Student: How does a binder cover a greasy helical patch while satisfying the polar side chains and backbone groups around it? That is the problem at this site on a bacterial SRPBCC family protein.

The target sequence is: MQFSQEITVNLPRERFIELFDDPDNLKLWQQGLLSFEPVSGTPGEPGAVSRLLYKQGKGTMEMLETITRRELPEAFDGTYDAKGVHNICKNEFHDLAGTATRWVAHNTFEFSGFMKIIGLLFGSMFPKQSLRMMNNFKDFAEKHG

The starting minibinder is: GLAELFAQLRAVARKIKERVRALDMDLPAFMVGTGDSEEAQRQAEINARLMARLREIVAEIEATIRNGEEYRAFIRFLRDFRREP

In silico complex, binder last:
């Protein structure tokens, strides 16, 4: 399953990237994030793996982030793995006259096990969830900008 | 048979889809439940029963499928449901 989405954030690209690239900010805009822990590789560089722990009901869900491309300020790519889900996310950041940033996110989702059934049944709902997270960053960034 | 199981799956999947939209929730949040109020817990219980029923029907379909043609029919059914508004 593949889809692409974009939003405009009213900050110069350099400031956008300062906020986006700081792991200490992740808890401030990623709903439900409890911790971010480097696992292997050099943090922030391609090949780096980090463990993200999210609140899920009364329990938790683990996700592994692997950075696959870091070409800031233009691009930042990663993969995200949780039980039954593999996500490839490719991000582009376009400067808009030095005053705003157009963030384009390209997503590929690969499902296995029961999540394959969920993805086949409800895959049309995933773009809404992805866009909601992008807008959370927009709200956070414009408040801090 | 498979036709009856597909109809049951469709009915449950439609209820899940409608509730996700009505509650304005993320699908992952729907699957695991959120909120601390008595009403939020009641809604989370309803959602959990629907997800459990969906899983049960899927398991029964998978146990009933005998050949590749039936498996392809199941995949086609799932894709057709996804295309519904």
């Amino acid at each position: 399953m593949q889809f692409s989405q974009e939003i405009t954030v009213n900050l110069p690209r350099e400031r956008f990237i300062e906020l986006f690239d700081d792991p200490d900010n992740l808890k401030l805009w990623q709903q439900g994030l409890l911790s971010f822990e480097p696992v292997s590789g050099t943090p922030g560089e391609p090949g780096a793996v980090s463990r993200l722990l999210y609140k899920q009901g009364k329990g938790t869900m683990e996700m592994l982030e692997t950075i696959t491309r870091r070409e800031l300020p233009e691009a930042f790519d990663g993969t995200y793995d949780a039980k039954g889900v593999h996500n490839i996310c490719k991000n582009e950041f376009h400067d808009l006259a030095g005053t705003a940033t157009r963030w384009v996110a390209h997503n590929t989702f690969e499902f296995s096990g029961f999540m394959k059934i969920i993805g086949l049944l409800f895959g049309s709902m995933f773009p809404k969830q992805s866009l909601r997270m992008m807008n959370n960053f927009k709200d956070f960034a414009e408040k801090h900008g | 048979g498979l036709a009856e199981l597909f109809a049951q799956l469709r009915a449950v999947a439609r209820k899940i889809k409608e509730r996700v939209r009505a509650l304005d929730m993320d699908l992952p949040a729907f699957m695991v439940g959120t909120g601390d109020s008595e009403e939020a817990q009641r809604q989370a219980e309803i959602n959990a029963r629907l997800m459990a029923r969906l899983r049960e029907i899927v398991a029964e379909i998978e146990a009933t499928i005998r050949n590749g043609e039936e498996y392809r029919a199941f995949i086609r059914f799932l894709r057709d449901f996804r295309r519904e508004p």

Tutor: The binder's four helices meet a hydrophobic stretch of the target that includes F114, I117, L121, F122 and M125, while a binder loop faces the target's polar K128, Q129 and R132. All structures here are modeled, so every binding effect is a prediction, not a measurement. Each variant is built on the best design so far, the reference, and compared with it.

Student: What is the verdict on the binder mutation V20K?

Tutor: Predicted to be neutral. In helix 1, V20 rests against target M125, whereas lysine finds no steady partner. The salt bridge from binder D24 to target R132 also goes, as does binder D26's contact with target Q129. These losses carry no evident cost, but the starting design remains the reference.

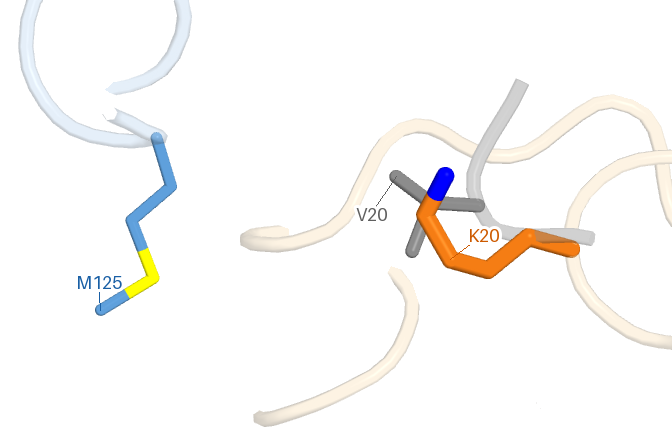
V20K is shown near target M125, with the old side chain gray, the new one orange and target residues blue. Here and below, any dashes link polar atoms that lie close in one sampled model; only those that persist from model to model count as bonds in the text.

Student: How do V32Q and R82N together look for binding?

Tutor: Promising: predicted binding improves, and both are carried forward. In helix 2, glutamine touches target Q56 as valine does. In helix 4, R82 lies against target L120, L121 and G123, while asparagine keeps L121 and hydrogen-bonds to the backbone of G123 and S124 and to the S124 side chain. A short amide plausibly suits this polar edge, though neither mutation is tested alone.

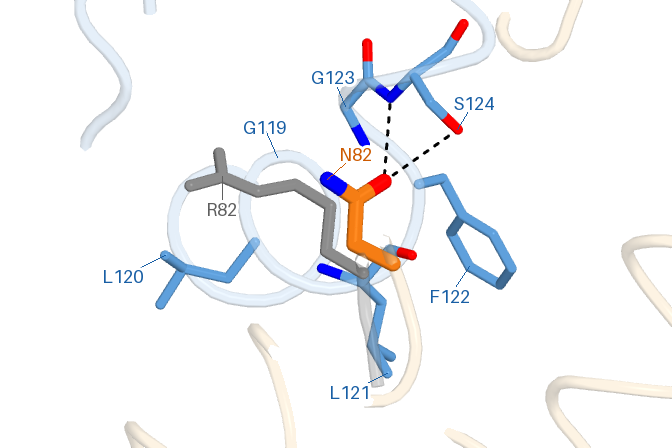
R82N is shown with target G119, L120, L121, F122, G123 and S124.

Student: Following M25G, how does the binder compare with the reference?

Tutor: It is predicted to bind better and becomes the reference. This loop methionine only grazes target R132, and glycine only grazes K128, Q129 and R132. Elsewhere, binder M31 gains a backbone hydrogen bond with target G57, and binder D26 trades packing against target Q129 for R132, while binder L27 leaves target F122 and F126. Glycine's flexibility may let its neighbors settle more favorably.

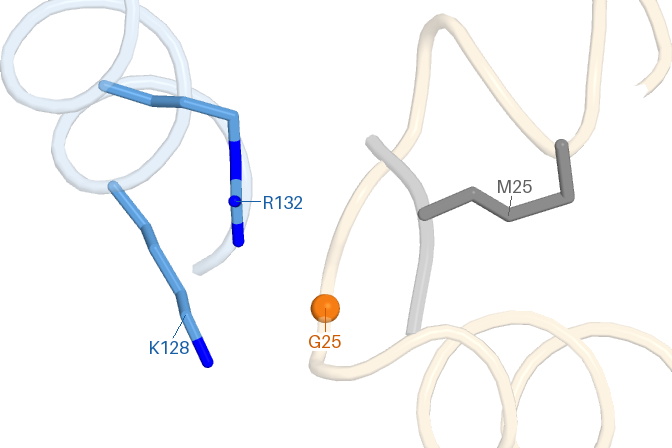
M25G is shown near target K128 and R132, with the old binder laid onto the new pose.

Student: And the verdict on V58L?

Tutor: Strongly detrimental in the prediction, so V58 stays. Either side chain reaches from helix 3 to target F114 and I117. With leucine, however, binder L54 loses target L121, and binder N82 loses its bond to the target S124 side chain. The longer, differently branched residue may disturb a close fit.

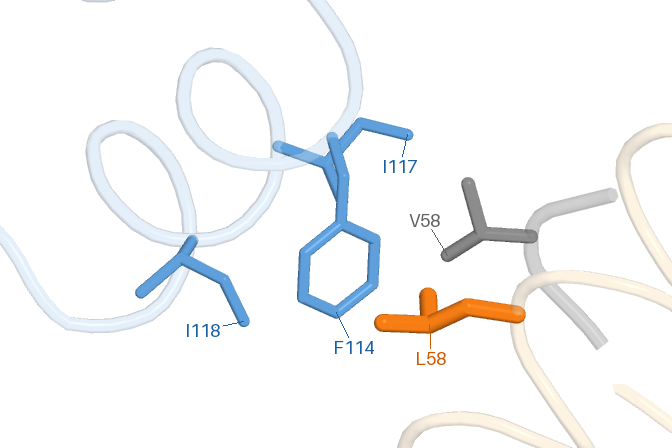
V58L is shown with target F114, I117 and I118.

Student: How does P28M look for binding?

Tutor: Promising, with better modeled binding, so it joins the reference. In helix 2, proline touches target Q31 and Q129. Methionine lies against target Q129 and M133, and its backbone hydrogen-bonds to Q129. Proline lacks a backbone NH, so both the new donor and the longer side chain may help. Binder D26 also gains a bond to target Q129, binder L27 meets target M125, and binder Q32 switches a hydrogen bond from the backbone of target K55 to that of target Q31.

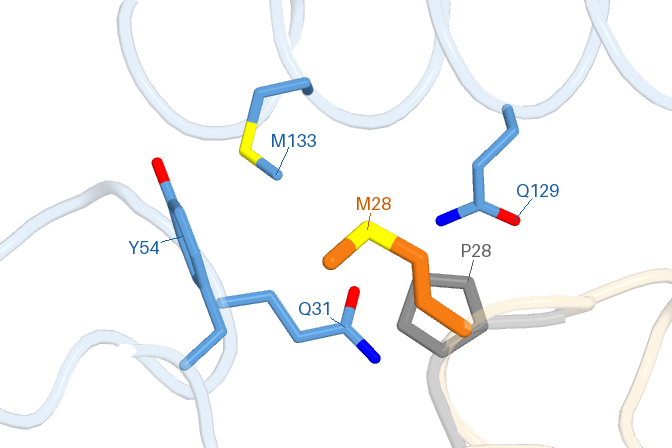
P28M is shown with target Q31, Y54, Q129 and M133.

Student: With Q32V and N82R, how does the variant compare?

Tutor: It is expected to bind far worse, so Q32 and N82 remain. Valine touches target K55 and Q56 but lacks the glutamine residue's bonds to the backbone of target Q31 and G57. Arginine returns to target L120, L121 and G123 without asparagine's bonds to G123 and S124. This reversal suggests that the polar links matter, without separating the two positions.

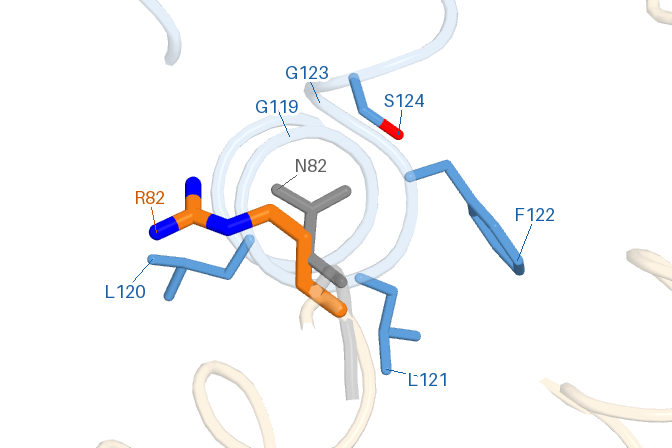
N82R is shown with target G119, L120, L121, F122, G123 and S124.

Student: What is the verdict on V20I with G25M?

Tutor: Predicted to be strongly detrimental, and neither is kept. Isoleucine contacts target M125 as valine does, and methionine, like glycine, hardly meets the target. Binder D26 loses its hydrogen bonds to target Q31 and Q129, and binder M28 loses its backbone bond to Q129, although some packing returns nearby. That fits a loop that benefits from glycine, but isoleucine may share the blame.

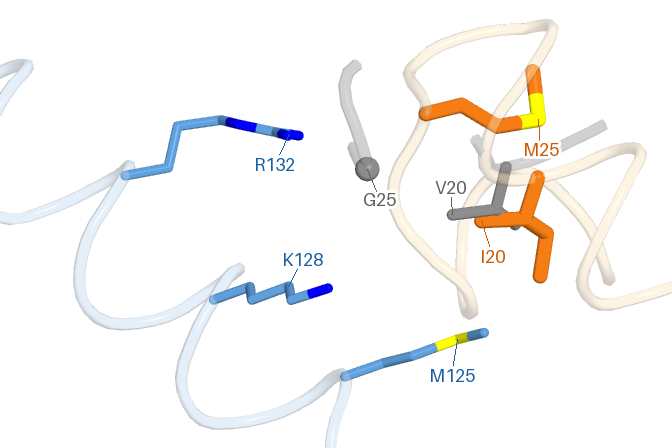
V20I and G25M are shown with target M125, K128 and R132.

Student: How does F74L look for binding?

Tutor: Unremarkable, with computed binding about unchanged, and F74 stays. The helix 4 phenylalanine sits against target I117, which leucine only brushes, and binder A13 loses contact with target F122. The ring's contact therefore seems dispensable.

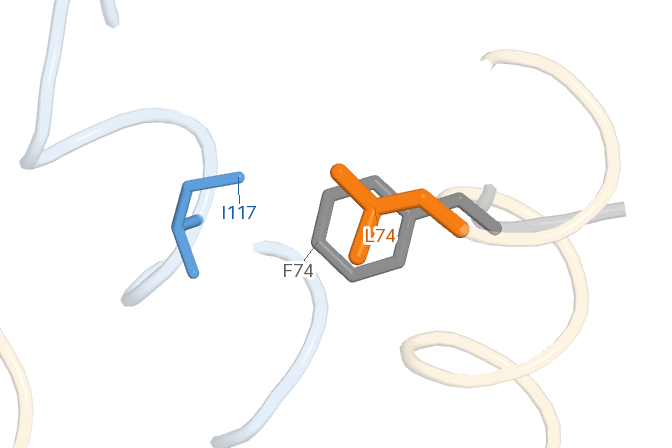
F74L is shown beside target I117.

Student: Following D26H and R55K, how does the binder compare?

Tutor: It is predicted to bind worse, so the reference holds. In the loop, histidine keeps aspartate's hydrogen bonds to target Q31 and Q129 and still touches R132, but the salt bridge to R132 is gone. At binder position 55 in helix 3, lysine meets target F114 as arginine does. Losing the negative charge is a plausible cause, though this pair alone cannot establish it.

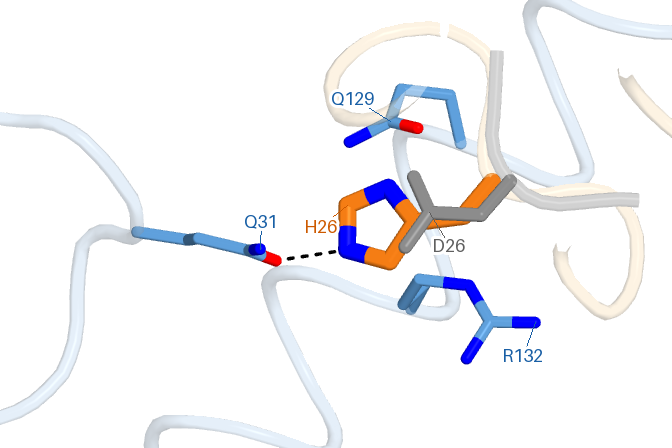
D26H is shown with target Q31, Q129 and R132.

Student: Your verdict on I16M with A29Y?

Tutor: Strongly detrimental to modeled binding, and both are dropped. In helix 1, methionine keeps isoleucine's contact with target F122. In helix 2, alanine scarcely reaches target Q31, while tyrosine hydrogen-bonds to it and leans on both Q31 and R132. New salt bridges appear elsewhere, yet binder D26 loses its bonds to target Q31 and Q129, and binder A13 loses target F122. The added contacts may displace better ones, with either mutation responsible.

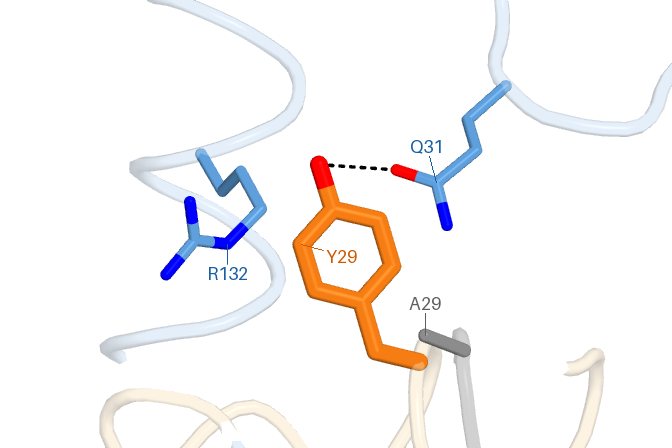
A29Y is shown with target Q31 and R132.

Student: How does A13L look for binding?

Tutor: Very poor: predicted binding deteriorates sharply, so A13 stays. This helix 1 alanine nestles against target L121 and F122, whereas leucine touches only L121. Binder K17 and V20 both lose target M125, and binder Y71 loses its hydrogen bond to target K116. The extra bulk may push helix 1 away.

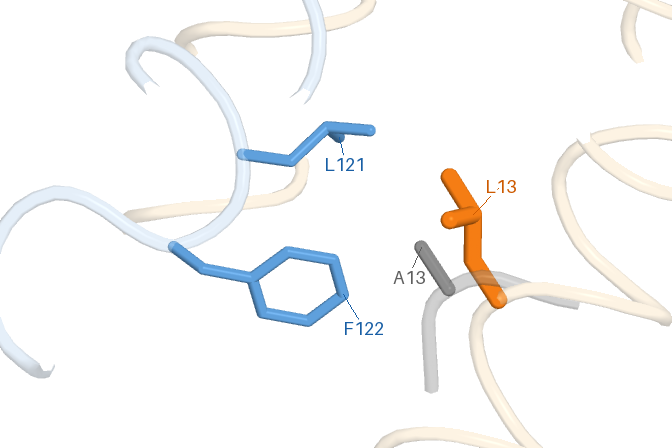
A13L is shown with target L121 and F122.

Student: After R55Q, how does the binder compare with the reference?

Tutor: It is expected to bind comparably, and R55 is retained. Glutamine lies against target F114 just as arginine does. The contact probably relies on the side chain's methylene groups more than its charge.

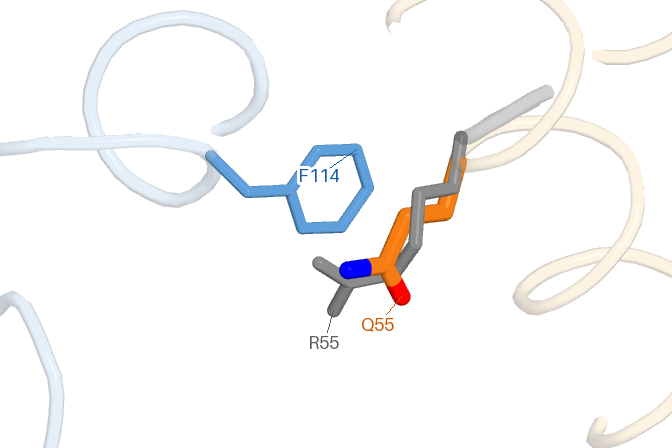
R55Q is shown beside target F114.

Student: What is the verdict on A13K?

Tutor: Predicted to be strongly detrimental, so alanine remains. Lysine keeps target F122 but loses L121. Farther away, binder M51, Y71 and I75 lose target F114, K116 and L120, respectively. A charge may be unwelcome here, but uncharged leucine also fares badly, so size is the likelier common cause.

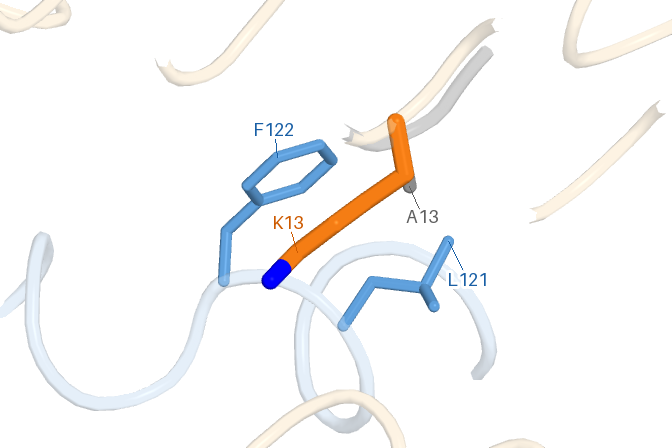
A13K is shown with target L121 and F122.

Student: How does R55K alone look for binding?

Tutor: Unremarkable: computed binding is about the same, and the reference stands. Lysine preserves arginine's contact with target F114, although binder Y71 loses its bond to target K116. This points to D26H as the likely source of the decline when the two are combined.

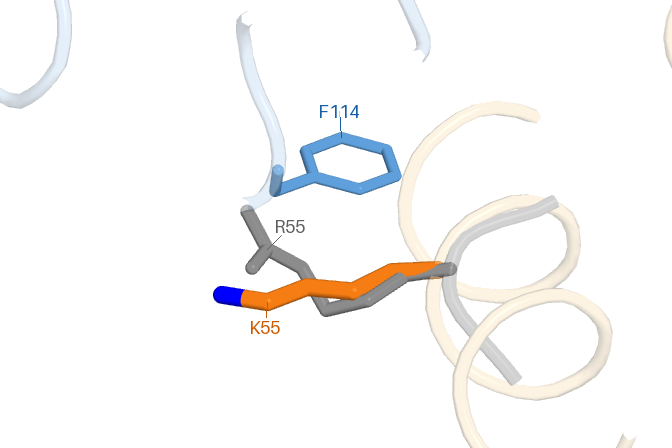
R55K is shown beside target F114.

Student: Following M28F, how does the binder compare?

Tutor: It binds comparably in the prediction, and M28 stays. Phenylalanine makes the same backbone bond to target Q129 and the same contacts with Q129 and M133. The position appears to accept either a flexible or an aromatic hydrophobic side chain.

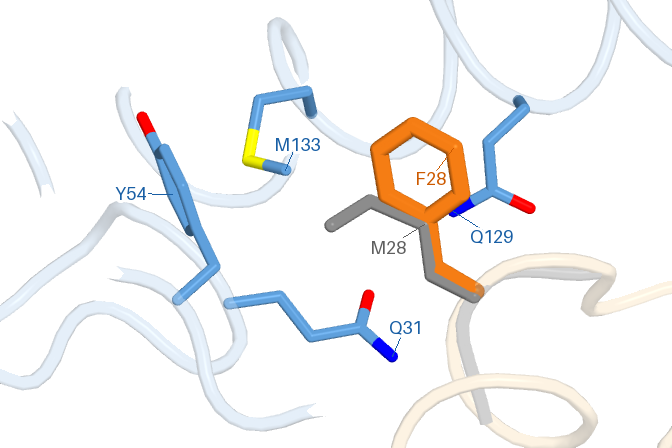
M28F is shown with target Q31, Y54, Q129 and M133.

Student: And the verdict on D24K with M28P?

Tutor: Detrimental to predicted binding, so neither is adopted. In the loop, lysine keeps aspartate's backbone hydrogen bond to target R132. Proline touches target Q31 and Q129 but gives up M133 and the backbone bond to Q129, and binder D26 loses its Q129 bond too. Given the P28M result, proline is the likelier cause, though a positive charge near R132 could contribute.

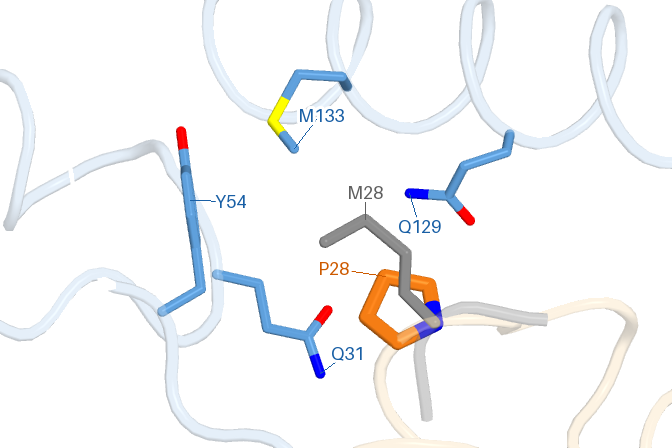
M28P is shown with target Q31, Y54, Q129 and M133.

Student: Which variant ranks best overall?

Tutor: The one carrying M25G, P28M, V32Q and R82N. It is predicted to bind far better than the start, and its interface is modeled with confidence.

Its sequence is: GLAELFAQLRAVARKIKERVRALDGDLMAFMQGTGDSEEAQRQAEINARLMARLREIVAEIEATIRNGEEYRAFIRFLRDFNREP

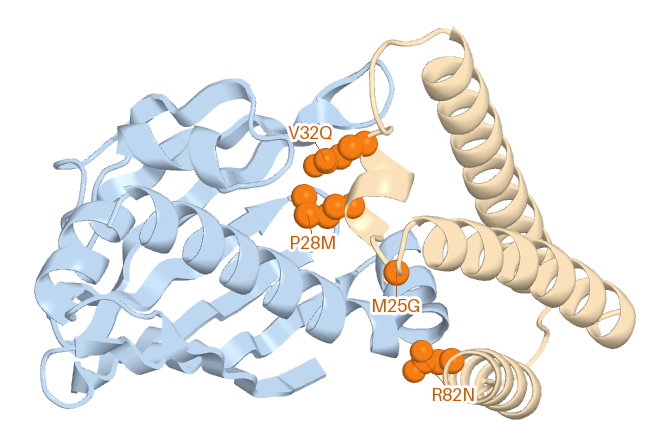
The whole final complex is shown with the target pale blue, the binder pale orange and the side chains that differ from the start as orange spheres.

Student: So what does this target want from a binder?

Tutor: The predictions favor a closely fitted hydrophobic face. Binder A13, I16, M51, L54, V58, L78 and F81 cover the target's nonpolar residues from F114 to F122, with a small residue preferred at 13 and valine over leucine at 58.

Around that face, they favor hydrogen bonds. On the binder, that means the amides Q32 and N82, supported as a pair, reaching the target backbone, along with a flexible G25 and probably an acidic D26 facing target R132. Binder position 28 suits methionine or phenylalanine, which reach target M133 and leave the backbone free to bond with Q129. The binder tolerates lysine at 20, glutamine or lysine at 55, and leucine at 74.

The predictions argue against bulk at binder position 13, leucine at 58, methionine at 25, proline at 28 and the combination of I16M with A29Y.